The target is a C1q domain-containing protein from Daphnia.

Target sequence: MPSSCEDLWRVGHSLSGLYSVMGTAKVESVYCDFTKLPNDAGFQKWIGFVDVKSSPTYFHVQLDTSYNQTGIPIPFDVERLNIGEAMNLQSGKFTAPRTGIYSFTFNGLVEFNSDSYQYFYCGLYKNGNQLYGCHADKNGPEWEYEPFILQSTLPLQVGDQIWMEITEMSPGVVLDGNYFTHFSGLLLEEEKL

Starting binder: MTSAEALRRAKAEIRQIYREAGGKVPLPVLRAMLRVVEKYGPYMNKADRFEAFQLTHEFLEAS

Predicted starting complex, target first:
């Protein structure tokens, strides 16, 4: 099987268009522009959004069990989707399988249960550092549920680890289980060489 | 104290923590800032508490 537009051209293909080639590990779709020479820019192009789908990376995990620990990755215990197997529920960490642009969403409910001021602060962590945060708080009635959301789109290198962690919160605060708290992510666009 | 006064004090303490850290926000510094919000939170209305958290986020992203 040809491995490039140049290989296709050498065996006699002359019509510009979509072709299948053998990439490093799998068959890939490319656009070949045979109006150009092999060393010209644009002679071979990966298929844009379709190329991302050729090696999909998607996950969606949830909490069934309510959670109240700070300082460690949240141990999501429900797996709805884990295409590409990049989300590890035991560690609570996503490991980027490819360099590219990723989207992450963390949302759910926080249960407040004191008539004192209470707060909840969570973060998206990359390789041990918090990059982004989200929060909820209340000062009022004894019992209250508050929603929260964090959405982020960011570039990652292969091997980067992403997780959600409760950075800090008041005593007694609970991150709600019962399938209301979600963490999901996907590879939007893979870096091309 | 009033909500406005509590917010002013919270922001002043958060800014001082940021300056003393040299404009960096490693995890211990972030936690120190969040504890300032907790300290003044009982005296602030919801909008002012949000503004205090917003300042913490701004410093985190700037570092």
């Amino acid at each position: 099987m040809p491995s490039s537009c140049e290989d296709l051209w050498r065996v006699g293909h002359s019509l510009s268009g979509l072709y299948s080639v053998m990439g490093t590990a799998k068959v890939e779709s490319v656009y070949c522009d045979f109006t150009k020479l092999p060393n010209d820019a644009g002679f071979q192009k990966w298929i844009g959004f379709v190329d991302v789908k050729s090696s999909p990376t998607y996950f969606h995990v949830q909490l069934d069990t309510s959670y109240n620990q700070t300082g460690i990755p949240i141990p999501f215990d429900v797996e709805r989707l884990n295409i590409g197997e990049a989300m590890n529920l035991q560690s609570g960490k996503f490991t980027a399988p490819r360099t590219g642009i990723y989207s992450f969403t963390f949302n759910g409910l926080v249960e407040f249960n004191s008539d004192s001021y209470q707060y909840f602060y969570c973060g998206l962590y990359k390789n041990g550092n918090q990059l982004y945060g989200c929060h909820a708080d209340k000062n009022g009635p004894e019992w209250e549920y508050e929603p929260f959301i964090l959405q982020s789109t960011l570039p990652l290198q292969v091997g980067d680890q992403i997780w959600m962690e409760i950075t800090e919160m008041s005593p007694g605060v609970v991150l709600d289980g019962n399938y209301f708290t979600h963490f999901s992510g996907l590879l939007l666009e893979e870096e091309k060489l | 104290m009033t909500s406005a006064e509590a917010l002013r004090r919270a922001k002043a303490e958060i800014r001082q923590i940021y300056r003393e850290a040299g404009g960096k926000v490693p995890l211990p510094v972030l936690r120190a800032m969040l504890r300032v919000v907790e300290k003044y939170g009982p005296y602030m209305n919801k909008a002012d508490r949000f503004e205090a958290f917003q300042l913490t986020h701004e410093f985190l992203e700037a570092s």

All structures and binding outcomes here are computed predictions, with no experiments behind them.

## Position 33

Q: What happens when binder Met33, in helix 2, changes to Phe?

A: Predicted affinity increases greatly. The starting binder has no reliable docked position, and Phe33 makes no lasting target contact, so contacts do not explain the gain. The ring may help organize the binder itself. This mutant becomes the working design.

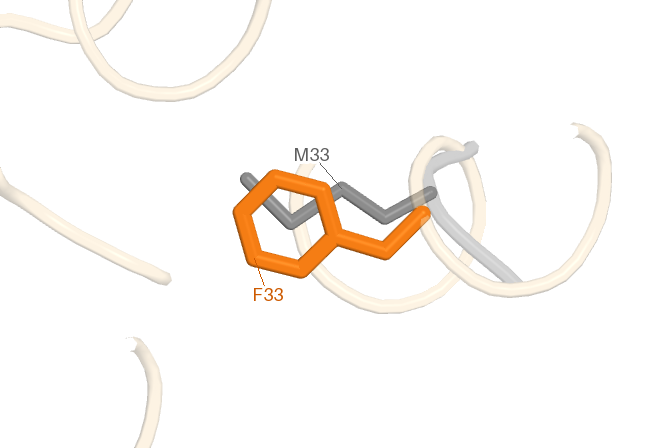
Met33 to Phe, with no target residue near enough to draw; close-ups show old side chains in gray, new ones in orange and target residues in blue. Here and below, any dashes link polar atoms that lie close in one sampled model; the description keeps to bonds found in a majority of the models.

## Positions 26 and 37

Q: How do Pro26 to Asp, in a loop, and Val37 to Ile, in helix 2, fare together?

A: The pair outperforms the working design in silico, and both are kept. Position 26 stays off the target, position 37 still only grazes target Tyr117, and binder Leu30 loses contact with target Gln130. None of this explains the gain or singles out either replacement.

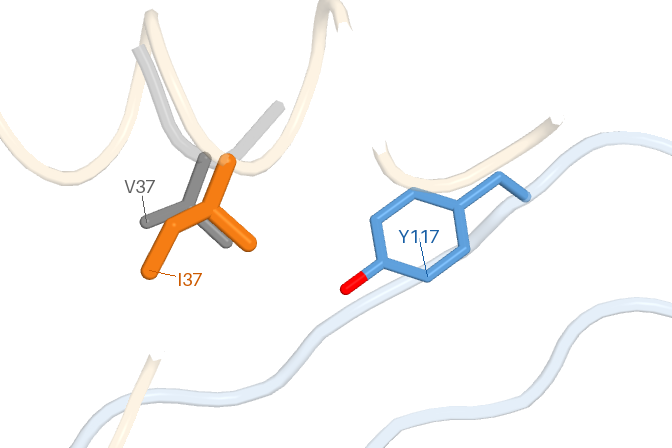
Val37 to Ile, beside target Tyr117.

## Position 60

Q: What does Leu60 to Trp do in helix 3?

A: It makes a much poorer predicted binder. Leu60 rests against target Gln130, Leu131 and Tyr132. Trp still reaches Gln130 and hydrogen-bonds to the Leu131 backbone, but loses Tyr132. Binder Arg31 gains a hydrogen bond to the target's Thr167 backbone, while binder His57 and Glu61 lose contacts. The bulky ring probably shifts the helix, so Leu stays.

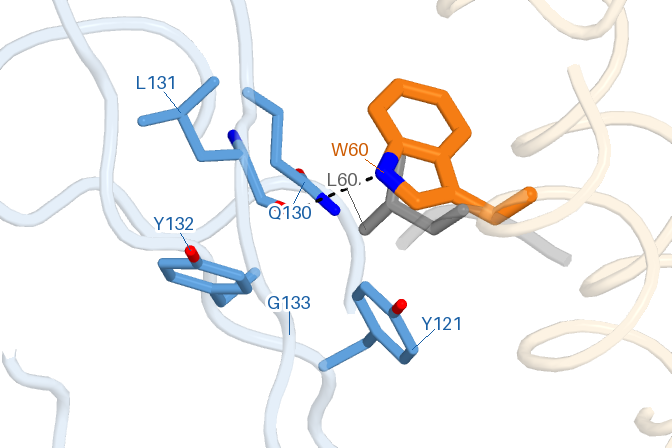
Leu60 to Trp, with target Gln130, Leu131 and Tyr132.

## Position 53

Q: What follows from Phe53 to Ser, in helix 3?

A: Predicted affinity decreases sharply, and the binder no longer docks convincingly. Phe53 nestles among target Tyr119, Tyr121, His135 and Asp137. A small, polar serine presumably cannot cover this largely aromatic patch. Phe is retained.

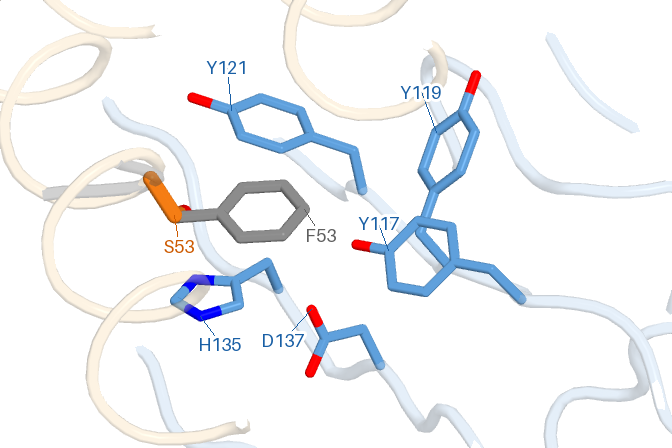
Phe53 to Ser, overlaid on the earlier pose, with target Tyr119, Tyr121, His135 and Asp137.

## Positions 49 and 60

Q: What about Arg49 to Ile with Leu60 to Asn, both in helix 3?

A: This mutant underperforms badly in silico and is dropped. Arg49 lies against target Tyr117 and forms a salt bridge with Asp137, which uncharged Ile cannot do. Asn puts a polar amide where Leu60 meets target Leu131 and Tyr132. No dependable pose remains, and either replacement could be responsible.

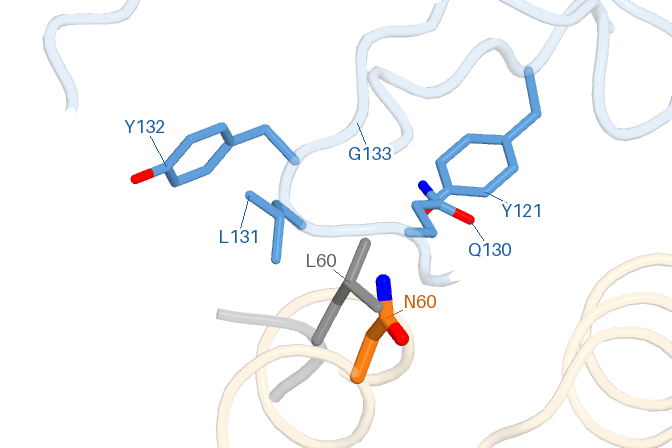
Leu60 to Asn, with target Gln130, Leu131 and Tyr132.

## Positions 53 and 61

Q: How does helix 3 respond to Phe53 to Lys plus Glu61 to Asp?

A: The result is a far poorer predicted binder with no trustworthy pose, so neither is kept. Lys brings a flexible, charged chain to the target's aromatic patch, and Asp shortens a side chain that leans on target Tyr132. The serine mutant makes the lost ring a likely cause, though the effects are not separated here.

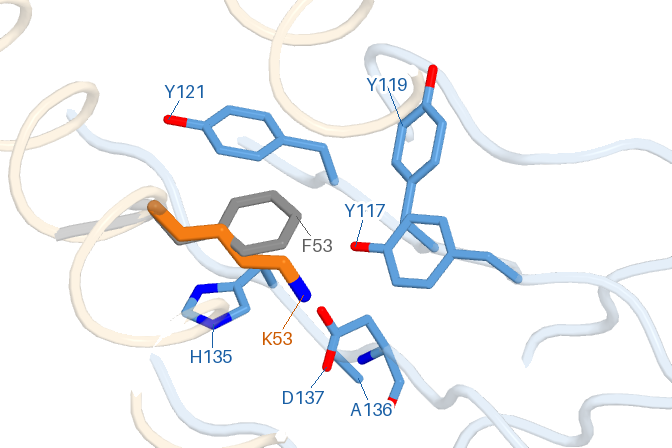
Phe53 to Lys, overlaid on the earlier pose, with target Tyr119, Tyr121, His135 and Asp137.

## Position 27

Q: What is the effect of Leu27 to Arg, in helix 2?

A: Predicted affinity is essentially unchanged. Leu27 only brushes target Thr167, whereas Arg lies against target Tyr125 and forms a salt bridge with Glu165. At the edge of the site, water may compete well enough to cancel the benefit. The working design keeps Leu.

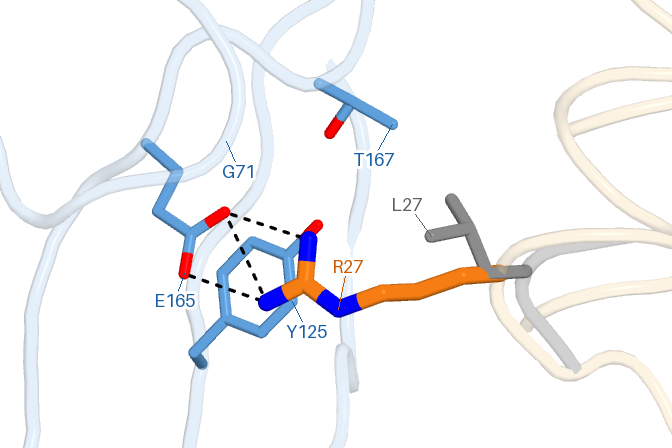
Leu27 to Arg, with target Tyr125, Glu165 and Thr167.

## Position 57

Q: How does His57 to Asn play out in helix 3?

A: It gives a better predicted binder and joins the working design. His57 hydrogen-bonds to target Tyr121 and His135 and touches Gly133 and Cys134. Asn contacts less of the target, but keeps the Tyr121 bond and adds one to the Gly133 backbone. Glycine leaves a strand's backbone accessible, and a short amide seems well suited to reaching it.

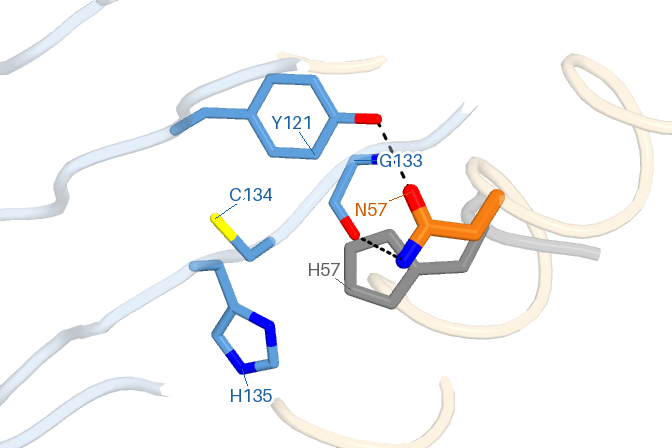
His57 to Asn, with target Tyr121, Gly133, Cys134 and His135.

## Positions 30 and 57

Q: What comes of Leu30 to Ala, in helix 2, alongside Asn57 to Gly?

A: Predicted affinity decreases steeply, and the pair is discarded. Leu30 sits against target Tyr121, and Asn57 hydrogen-bonds to that same tyrosine. Trimming both plausibly leaves it unsupported, and glycine can also loosen a helix. The model finds no convincing pose, and the blame cannot be divided.

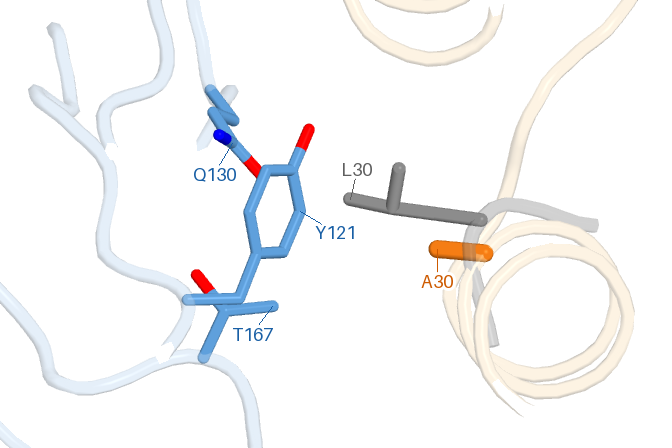
Leu30 to Ala, with target Tyr121, Gln130 and Thr167.

## Position 46

Q: What does Lys46 to His change in helix 3?

A: The mutant underperforms in silico, so Lys stays. Its salt bridge with target Glu146 disappears, and His merely skims target Asp137. Shorter and mostly neutral, histidine is probably a weak partner for the glutamate. Extra contact between binder Asn57 and target Tyr121 does not compensate.

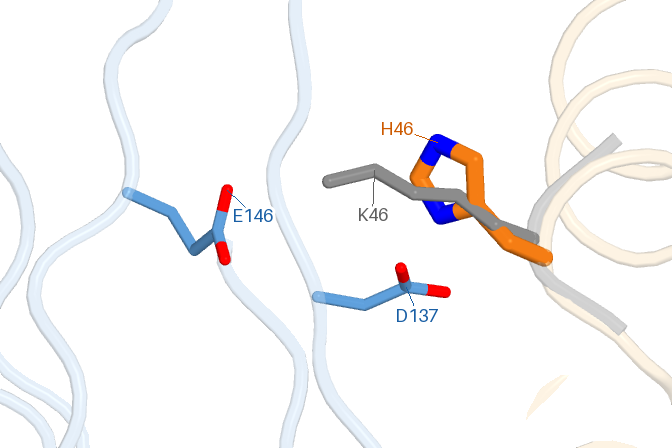
Lys46 to His, with target Asp137 and Glu146.

## Position 53, with methionine

Q: How does Phe53 to Met compare?

A: It is a much poorer predicted binder and is set aside. Met still touches target Tyr121 and His135 but gives up Tyr119 and Asp137, and binder Leu34 also loses Tyr119. Being hydrophobic is apparently not enough: the patch seems to need a broad, flat ring.

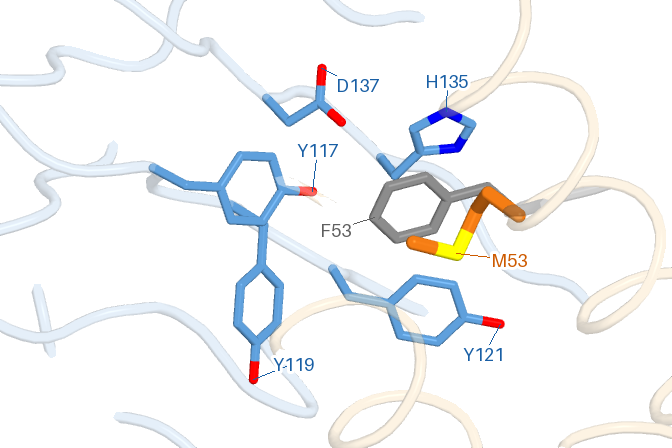
Phe53 to Met, with target Tyr119, Tyr121, His135 and Asp137.

## Positions 44 and 53

Q: What happens with Met44 to Ile, in a loop, and Phe53 to Leu?

A: The combination underperforms heavily in silico, lacks a reliable pose and is not kept. Met44 hardly meets target Asn139, while Phe53 is central. Leu's lack of a ring is the likelier cause, in line with the other replacements there, though Ile44 may contribute.

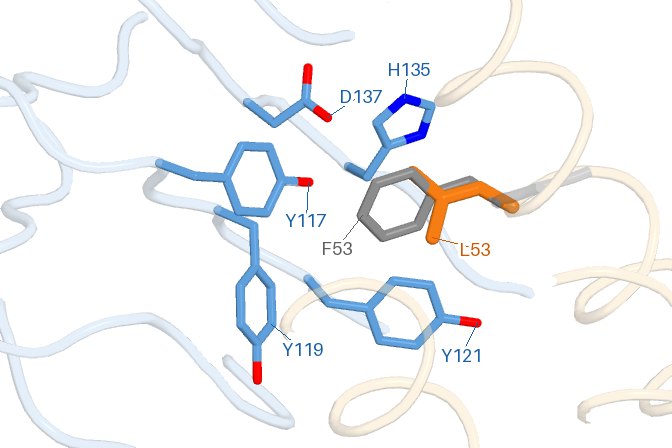
Phe53 to Leu, overlaid on the earlier pose, with target Tyr119, Tyr121, His135 and Asp137.

## Position 57, with glutamine

Q: What difference does Asn57 to Gln make?

A: Predicted affinity decreases by a wide margin. Gln keeps the hydrogen bonds to target Tyr121 and the Gly133 backbone, but binder Leu34 and Phe53 both lose target Tyr119, and Phe53 also loses Asp137. Fitting the longer amide to the same partners may nudge the binder out of place. Asn remains.

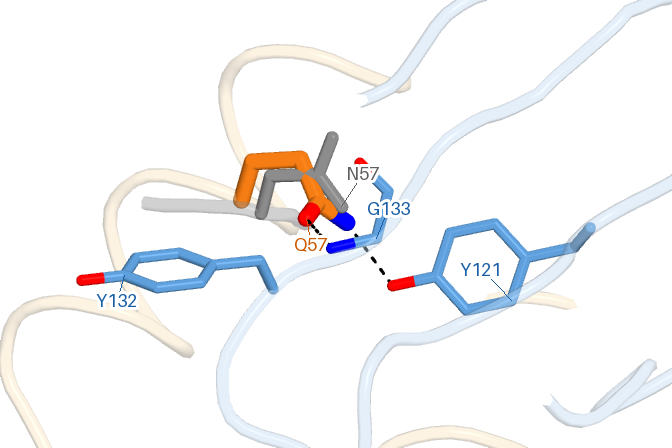
Asn57 to Gln, with target Tyr121, Tyr132 and Gly133.

## Position 49

Q: How does Arg49 to Leu fare?

A: This is a far poorer predicted binder, with no convincing docked position. Like Ile earlier, Leu cannot form the salt bridge with target Asp137 and has less reach toward Tyr117. Since nothing else changes, Arg49 appears to be an anchor in its own right, and it stays.

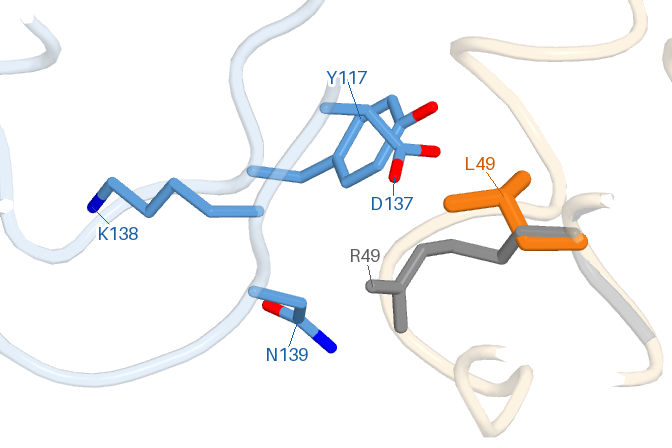
Arg49 to Leu, overlaid on the earlier pose, with target Tyr117 and Asp137.

## Positions 43 and 61

Q: What results from Tyr43 to Thr, in helix 2, with Glu61 to Trp?

A: Predicted affinity decreases, and neither is adopted. Thr loses Tyr43's faint contact with target Asn139, while Trp leans on target Tyr132 as Glu does. These small differences do not clearly explain the decline or identify its source.

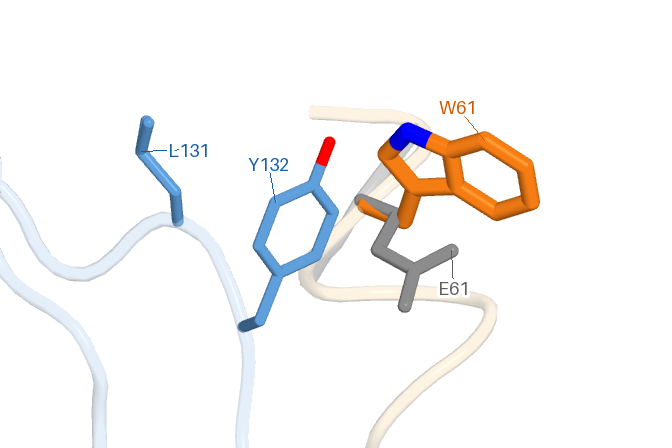
Glu61 to Trp, with target Leu131 and Tyr132.

## What this target wants

The best design carries Pro26 to Asp, Met33 to Phe, Val37 to Ile and His57 to Asn. It far outperforms the start in silico and has a confidently modelled interface.

Final binder: MTSAEALRRAKAEIRQIYREAGGKVDLPVLRAFLRVIEKYGPYMNKADRFEAFQLTNEFLEAS

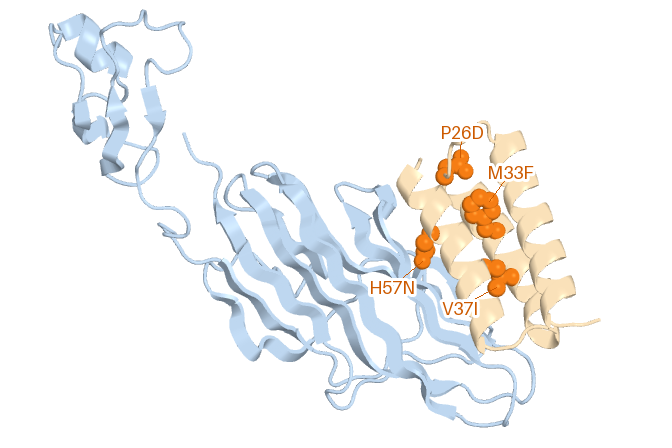
The final complex, with the target pale blue, the binder pale orange and the side chains that differ from the start as orange spheres.

The predictions favor a binder whose helix 3 lies across the target's tyrosine-rich strands. They call for a Phe ring at 53, a short Asn amide at 57 for target Tyr121 and the Gly133 backbone, and a medium-sized Leu at 60. Long, positive side chains suit the nearby acids: Arg49 for target Asp137 and Lys46 for target Glu146.

Helix 2 adds nonpolar contact with the target's tyrosines through Leu30 and Leu34, plus a salt bridge from Arg31 to target Glu168, though none of these is tested alone. Phe33 is favored despite having no stable target contact.

The models argue against losing the ring at 53, removing positive charge at 46 or 49, lengthening the amide at 57, or placing Trp at 60. New contacts appear to be worth little if they disturb this central fit.